# Designing an antibody Fv against ribosomal protein uL29

The target is large ribosomal subunit protein uL29 from Buchnera aphidicola subsp. Acyrthosiphon pisum: MKALVGFRKKNKKDLYTELLQLLREQFNLRMQSVSGKLKQPHLLRKVRRNIAQVKTLLDSKEEIK

The starting heavy and light chains, each numbered sequentially, are: VH: QVQLVQSGAEVKKPGSSVKVSCKASGGTFSRSHISWVRQAPGQGLEWMGWILPYLDVTNYAQKFQGRVIITADESSNTAYMELNSLKSEDTAVYYCAKSGGGSSDWEELILNMLAAIWGQGTMVTVSS VL: DIVLTQTPLSLPVSLGDQASISCRSSQSLDFGPPYTFLHWYLQKPGQSPKLLIYKGSNRDSGVPDRFSGSGSGTDFTLKISRVEAEDLGVYFCSQSTPFTPITFGAGTKLELK

A model of the two together, with the target as the first chain:
Amino acid sequence: MKALVGFRKKNKKDLYTELLQLLREQFNLRMQSVSGKLKQPHLLRKVRRNIAQVKTLLDSKEEIK
Amino acid sequence: QVQLVQSGAEVKKPGSSVKVSCKASGGTFSRSHISWVRQAPGQGLEWMGWILPYLDVTNYAQKFQGRVIITADESSNTAYMELNSLKSEDTAVYYCAKSGGGSSDWEELILNMLAAIWGQGTMVTVSS
Amino acid sequence: DIVLTQTPLSLPVSLGDQASISCRSSQSLDFGPPYTFLHWYLQKPGQSPKLLIYKGSNRDSGVPDRFSGSGSGTDFTLKISRVEAEDLGVYFCSQSTPFTPITFGAGTKLELK
């Protein structure tokens, strides 16, 4: 909810950039988890939630200008 | 069934600009990464940049930043690559390439930025 | 930029031979299955590149099963079990790691002895 409010202010290009950053973070956390080195497993859930919020906003933005 | 058809060969003078078109038929256009890749004679492949038409988002290779403009027209399913301030070293075949196996899922789209479908290529010759 | 080093640069063969082409990356292209960002293309003379293998080991639609890809981390291999005349040309590896510029290997020319 709180992160969604911040994301709603971004245009489509900034949301895409945010999605790329979140996906990079997710991959890094997944690699840590697979190797048994993930110290804070709640971070993976948090990044997944933020990714879902950004995807939803990208799907809802219809303006191309 | 997906095809990318590019505009014809061009001969250009140094200092001028060229704009190559790439029309997609079949498959998705808007939620696809359209890349431009060039190949100088006898040389390897060099990525120039891509566009995601749905969002009008571009990403350019650092070497071409400031000289290349990639655009898209969703009404005609056509991407364009404009290269400015041409030099003889820009003589190459220019390809457009599209991500294939497209998905409406953004994560899958980003992970599948590979150049799966290629246009036939456009020869651009820069000579005085 | 991620550098891809192909070996050999030229691979002379007889029809029916097995061929093996190596691609080594300056950085890992493997983030655990299914996140492998190494791909293989064939470019025949006068043609555009065609995708053969994506994500390390997956054959693209219509690619014969004599083509196989393997490897992980930084080391990847393309094998052709029985070379046919239609297989001649230049093979490129490519990487599409998100958040990085797309790059290509220099190519391996598969040619008749």
């Amino acid at each position: 909810m709180k992160a969604l409010v911040g994301f709603r202010k971004k245009n489509k290009k900034d949301l895409y950039t945010e999605l790329l950053q979140l996906l990079r973070e997710q991959f890094n956390l997944r690699m840590q988890s697979v190797s048994g080195k993930l110290k804070q497993p709640h971070l993976l859930r948090k990044v997944r939630r933020n990714i879902a919020q950004v995807k939803t906003l990208l799907d809802s933005k219809e303006e191309i200008k | 069934q997906v095809q990318l058809v590019q505009s014809g060969a061009e001969v250009k003078k140094p200092g001028s600009s060229v704009k190559v078109s790439c029309k997609a038929s079949g498959g998705t256009f808007s939620r696809s990464h359209i890349s431009w890749v060039r190949q100088a004679p006898g040389q390897g492949l060099e990525w120039m940049g891509w566009i995601l038409p749905y969002l009008d988002v571009t990403n350019y290779a650092q070497k071409f930043q400031g000289r290349v403009i990639i655009t898209a027209d969703e009404s005609s399913n056509t991407a364009y690559m404009e290269l400015n301030s041409l030099k003889s070293e820009d003589t190459a075949v220019y390809y457009c390439a599209k991500s294939g196996g497209g998905s409406s899922d953004w994560e899958e789209l980003i992970l599948n930025m590979l150049a799966a479908i290629w246009g036939q290529g456009t020869m651009v010759t820069v000579s005085s | 930029d991620i550098v891809l080093t192909q070996t050999p640069l030229s691979l002379p063969v007889s029809l029916g031979d097995q061929a093996s082409i190596s691609c080594r990356s300056s950085q890992s292209l493997d983030f655990g299955p299914p996140y492998t960002f190494l791909h293989w293309y064939l470019q025949k003379p006068g043609q555009s590149p065609k995708l053969l293998i994506y994500k390390g080991s997956n054959r693209d639609s219509g690619v014969p099963d004599r083509f196989s890809g393997s490897g992980s981390g930084t080391d990847f291999t393309l094998k052709i079990s029985r070379v046919e005349a239609e297989d001649l040309g230049v093979y490129f590896c490519s990487q599409s790691t998100p958040f990085t510029p797309i790059t290509f290997g220099a190519g391996t020319k598969l040619e008749l002895k």

All structures here are computer models, and the binding outcomes are predicted from them rather than measured.

## Light-chain CDR1

Is binding gained or reduced with light Phe31Val? Neither; it is predicted to stay about the same. The phenylalanine lies against target Met31, whereas valine meets target Phe27. One nonpolar contact seems to stand in for another, and the starting design stays.

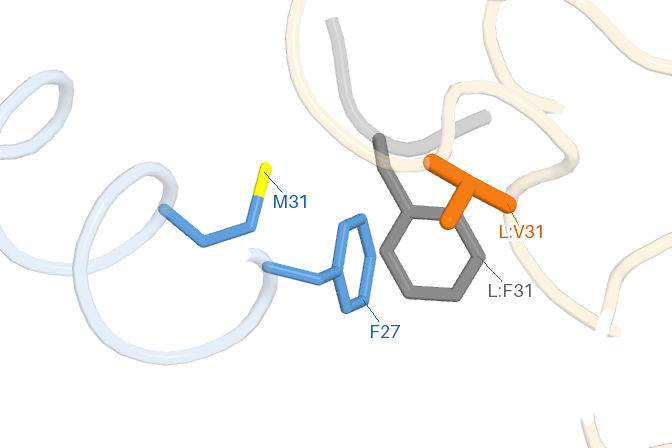
Light Phe31Val near target Phe27 and Met31, with the old side chain in gray, the new in orange and target residues in blue. These views use one predicted model apiece and draw its polar contacts as dashes; a bond that most other predictions lack is treated as absent in the text.

Could light Tyr35Phe weaken the interaction with the target? Unlikely; predicted binding is similar. Without its hydroxyl, the ring only grazes target Arg30, which the tyrosine rests against. That contact apparently contributes little, and the substitution is not kept.

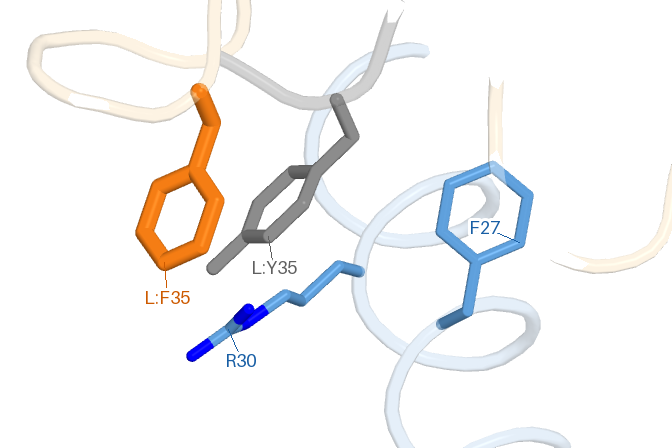
Light Tyr35Phe beside target Phe27 and Arg30.

## The heavy-chain loops and their neighbors

Would you expect heavy Tyr54Ser to loosen this binder's hold on the target? No, the modeled hold tightens. Tyrosine makes a backbone hydrogen bond to target Lys12, while serine sits against target Glu62 and hydrogen-bonds to it. A small hydroxyl side chain probably suits this acidic spot better than a bulky ring. Although light Phe99 loses touch with target Leu23, this becomes the best design so far.

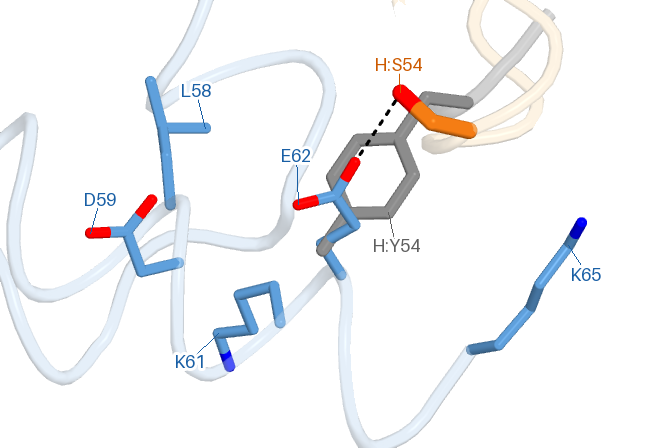
Heavy Tyr54Ser near target Leu58, Asp59 and Glu62.

Is heavy Arg31Leu/Pro53Asp/Ile110Leu with light Phe31Pro something you'd regret ordering? Probably; predicted binding is far worse. The variant has no reliable placement on the target, so its contacts cannot be read. Beforehand, heavy Arg31 forms salt bridges with target Asp59 and Glu62, heavy Ile110 covers target Tyr16, Leu19, Leu20 and Leu23, and light Phe31 meets target Phe27. Heavy Pro53 has no lasting contact but may shape its loop. No single substitution can be blamed, and all are dropped.

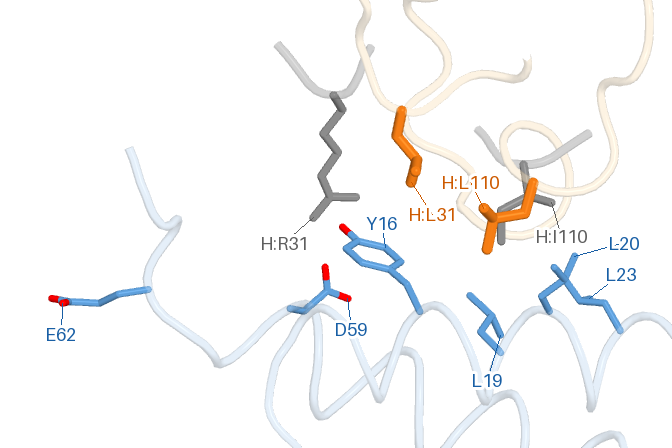
Heavy Ile110Leu and Arg31Leu with target Tyr16, Leu19, Leu20, Leu23, Asp59 and Glu62.

Would you expect heavy Arg31Tyr alone to help this binder engage the target? No, it is predicted to hinder engagement. Tyrosine makes no stable contact in place of the salt bridges to target Asp59 and Glu62. Heavy Ser54 also lets go of Glu62, while aromatic contacts rearrange elsewhere. The acidic patch likely needs a positive partner, so arginine stays.

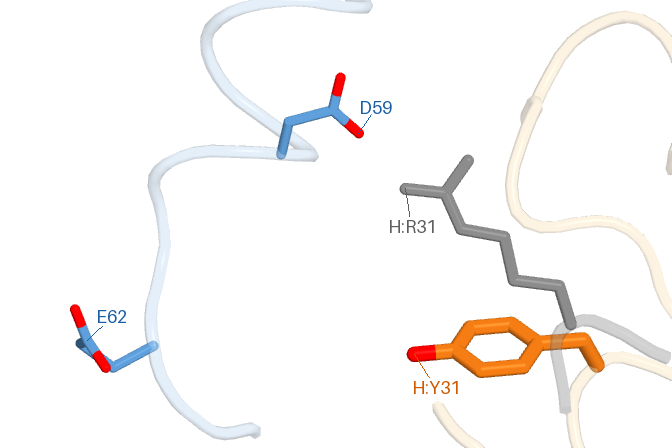
Heavy Arg31Tyr opposite target Asp59 and Glu62.

Is binding gained or reduced with heavy Leu55Ser? Reduced, according to the prediction. Leucine nestles among target Lys12, Tyr16, Leu58 and Glu62, whereas serine merely brushes target Lys12, Lys13 and Tyr16. Even charged side chains have nonpolar stems, and serine is probably too small and polar to cover them. A new backbone hydrogen bond from heavy Ser54 to target Lys12 does not compensate, and leucine is retained.

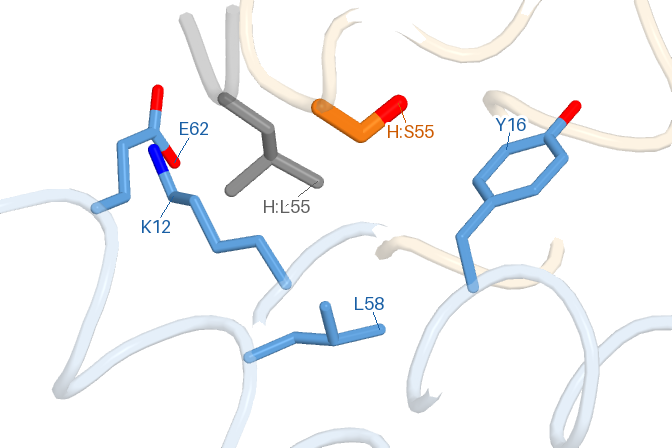
Heavy Leu55Ser among target Lys12, Tyr16, Leu58 and Glu62.

Could heavy Glu107Thr weaken the interaction? Unlikely; the model has it strengthening. In CDR3, threonine keeps the contact with target Leu23 and trades a salt bridge to target Lys55 for a hydrogen bond. A neutral, partly nonpolar side chain may fit better between a leucine and a lysine, especially as heavy Asp105 already offers that lysine a negative charge. Heavy Leu55 loses target Tyr16 and heavy Ile110 loses target Leu23, yet this becomes the best design so far, carrying Ser54 and Thr107.

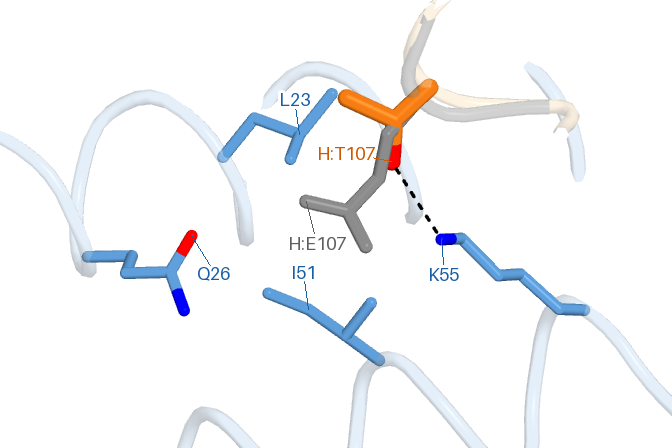
Heavy Glu107Thr near target Leu23, Gln26, Ile51 and Lys55.

Would you expect heavy Leu55Arg to loosen the hold? Yes, predicted binding falls sharply. Leucine contacts target Lys12, Leu58 and Glu62, but with arginine the model finds no dependable binding arrangement. Pairing with Glu62 might seem attractive, though it could mean crowding a positive charge against Lys12 and Leu58. That explanation remains a guess, and the variant is set aside.

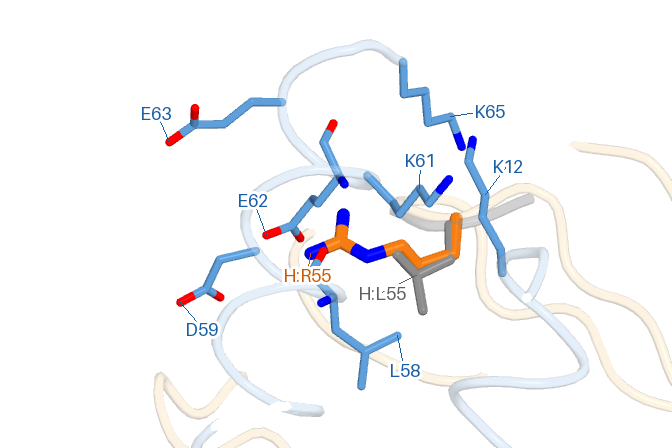
Heavy Leu55Arg, laid onto the earlier design's pose, near target Lys12, Leu58 and Glu62.

Would you regret ordering heavy Asp56Met/Thr58Val with light Pro33Arg/Pro98Arg? Probably; binding is predicted to be much worse. Light Arg98 hydrogen-bonds to target Tyr16 and leans on target Leu20, which proline only skims. However, heavy position 58 loses its backbone hydrogen bond to target Lys13, and heavy Ser54 and Trp106 lose target Glu62. Heavy Met56 and light Arg33 make only glancing contacts. Replacing two prolines may also loosen the loops, but the causes cannot be separated, and nothing is kept.

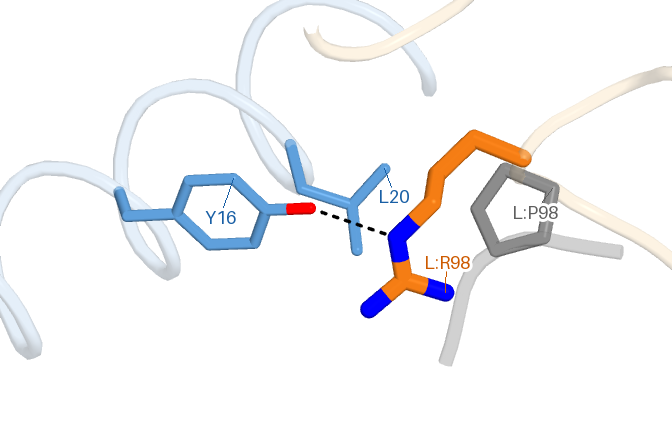
Light Pro98Arg beside target Tyr16 and Leu20.

Would you expect heavy Arg31Tyr to help engagement now that heavy Thr107 is present? No, it should hinder it severely, by the model's estimate. The salt bridges to target Asp59 and Glu62 give way to a faint touch on target Lys12, and the binder shifts. Some nonpolar contacts appear, but heavy His33 and Trp50 lose target Tyr16, and heavy Ser54 loses its hydrogen bond to target Glu62. Arginine stays, and may help hold the binder in position.

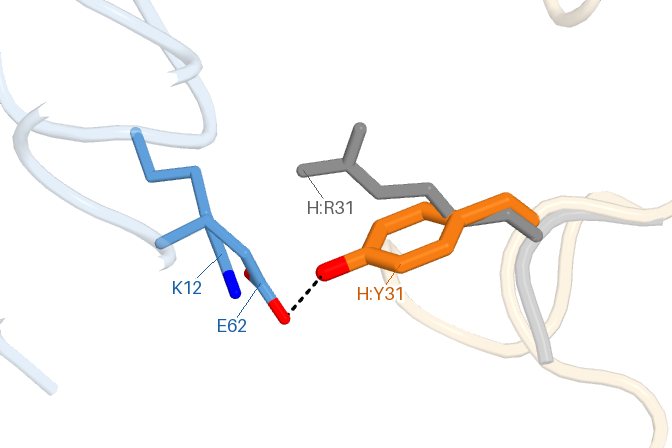
Heavy Arg31Tyr near target Lys12 and Glu62, with the old binder laid onto the new pose.

Is binding gained or reduced with heavy Thr107Asp? It is predicted to be reduced. Aspartate still touches target Leu23 and turns the hydrogen bond with target Lys55 into a salt bridge. Both acids therefore trail threonine here, suggesting that stripping water from a charge beside a leucine costs more than the ion pair returns. Threonine remains.

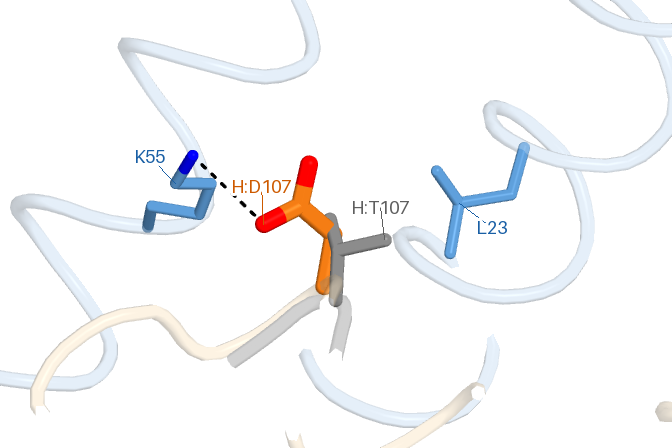
Heavy Thr107Asp with target Leu23 and Lys55.

Could heavy Leu55Tyr weaken the interaction? Yes, the predicted weakening is large. Tyrosine keeps target Lys12 but gives up leucine's contacts with target Leu58 and Glu62, and heavy Ser54 loses Glu62 too. Gains around target Leu19 and Leu23 do not make up for this. The ring or its polar tip may fit poorly in this setting, so the variant is discarded.

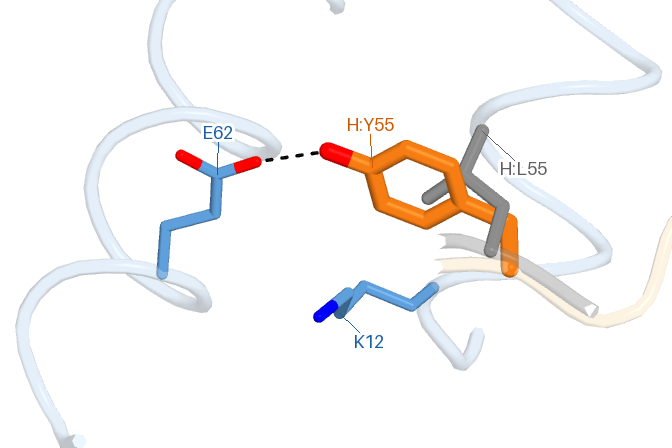
Heavy Leu55Tyr near target Lys12 and Glu62, with the old binder laid onto the new pose.

## Nonpolar contacts across the heavy and light chains

Would you expect heavy Phe29Leu/Leu55Phe with light Phe31Tyr/Thr97Asp to loosen the hold? No, it is predicted to tighten, making this the best design so far. Heavy Phe55 keeps target Lys12 and Leu58 and exchanges target Glu62 for Tyr16. Light position 31 moves from target Leu23 and Arg24 to Phe27. Heavy position 29 and light position 97 have no lasting target contact before or after.

The binder shifts, bringing heavy Leu111 onto target Phe27 and adding backbone hydrogen bonds from heavy Ser54 to target Lys12 and light Pro33 to target Arg30. Heavy Arg31 releases target Asp59, and heavy His33 and Trp50 release target Tyr16. Position 55 can evidently hold a ring, hinting that tyrosine's hydroxyl is the earlier difficulty, but no substitution here can take individual credit.

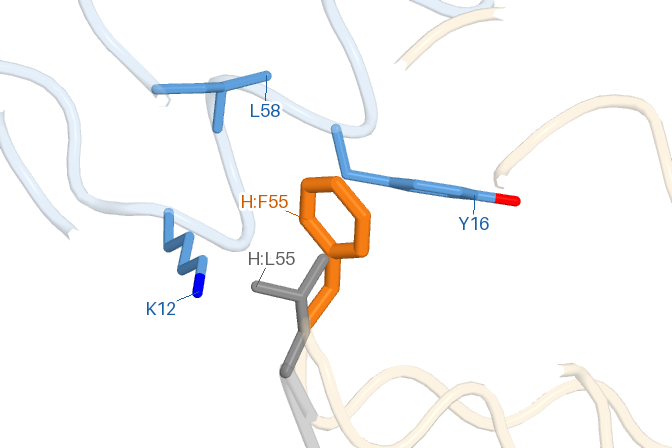
Heavy Leu55Phe among target Lys12, Tyr16 and Leu58, with the old binder laid onto the new pose.

Is light Phe99Leu an order you'd regret? Probably; modeled binding gets worse. This CDR3 phenylalanine spans target Leu20, Leu23, Arg24 and Phe27, while leucine reaches only Leu20 and Arg24. The broad ring seems necessary to cover this stretch of helix, and it stays.

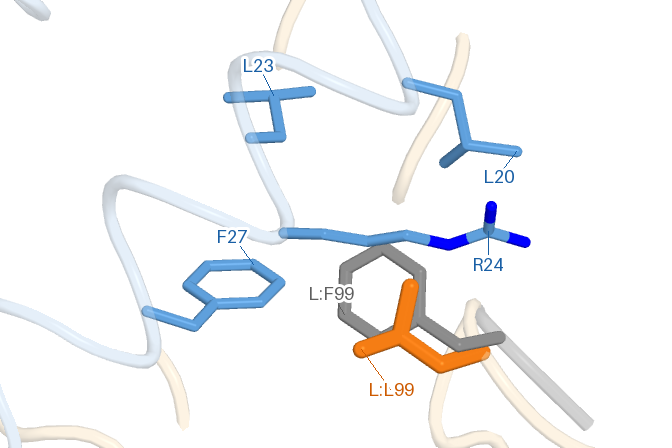
Light Phe99Leu against target Leu20, Leu23, Arg24 and Phe27.

Would you expect light Tyr31Met/Pro33Tyr/Phe37Val/Phe99Met to help engagement? No, engagement is expected to suffer. Met99, like leucine, misses target Leu23 and Phe27. Light positions 31 and 37 and heavy Leu111 also leave Phe27, which light Tyr33 only grazes. Target Arg30 loses both its hydrogen bond with light position 33 and its contact with light Tyr35. Dismantling the cluster around Phe27 plausibly explains the decline, though the individual effects are unresolved. The variant is not adopted.

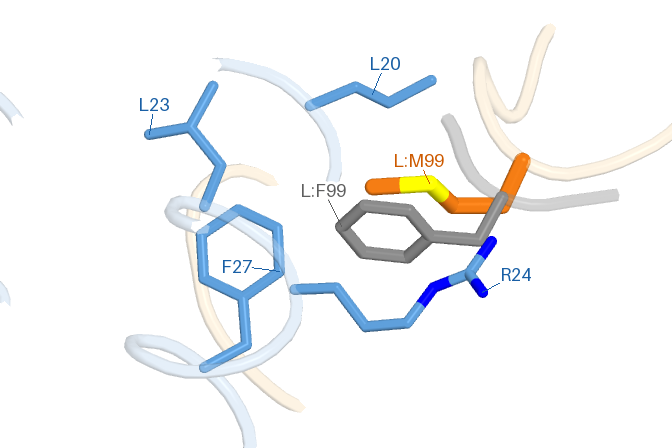
Light Phe99Met against target Leu20, Leu23, Arg24 and Phe27.

## The whole interface

The best design overall carries heavy Phe29Leu/Tyr54Ser/Leu55Phe/Glu107Thr and light Phe31Tyr/Thr97Asp. It is predicted to bind far better than the starting design, with moderate confidence in the modeled interface.

Its sequences are: VH: QVQLVQSGAEVKKPGSSVKVSCKASGGTLSRSHISWVRQAPGQGLEWMGWILPSFDVTNYAQKFQGRVIITADESSNTAYMELNSLKSEDTAVYYCAKSGGGSSDWTELILNMLAAIWGQGTMVTVSS VL: DIVLTQTPLSLPVSLGDQASISCRSSQSLDYGPPYTFLHWYLQKPGQSPKLLIYKGSNRDSGVPDRFSGSGSGTDFTLKISRVEAEDLGVYFCSQSDPFTPITFGAGTKLELK

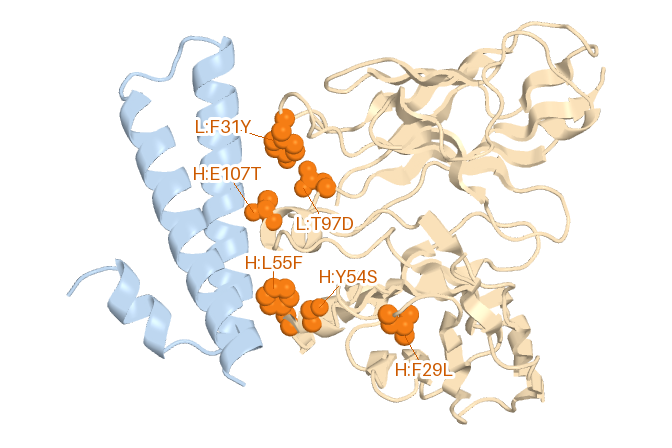
The final complex, with the target in pale blue, the binder in pale orange and side chains that differ from the start as orange spheres.

The predictions favor broad nonpolar coverage of the target's helical surface. Heavy Ile110 covers target Tyr16 and Leu19, and an aromatic ring at light 99 spans target Leu20 through Phe27. Light Tyr31, Tyr35 and Phe37 and heavy Leu111 also gather around Phe27. Heavy 55 does best with a wholly nonpolar side chain, leucine or, in the final combination, phenylalanine.

Around this core, the models favor arginine at heavy 31 facing target Glu62, a small serine at heavy 54, and neutral threonine at heavy 107 between target Leu23 and Lys55. Heavy Asp105 pairs with target Lys55 and heavy Trp106 hydrogen-bonds to target Asp59, though neither is tested by substitution.

The predictions argue against tyrosine at heavy 31, serine, arginine or tyrosine at heavy 55, acids at heavy 107, and giving up the ring at light 99. On this target, a salt bridge appears valuable at the acidic patch but less useful beside Leu23.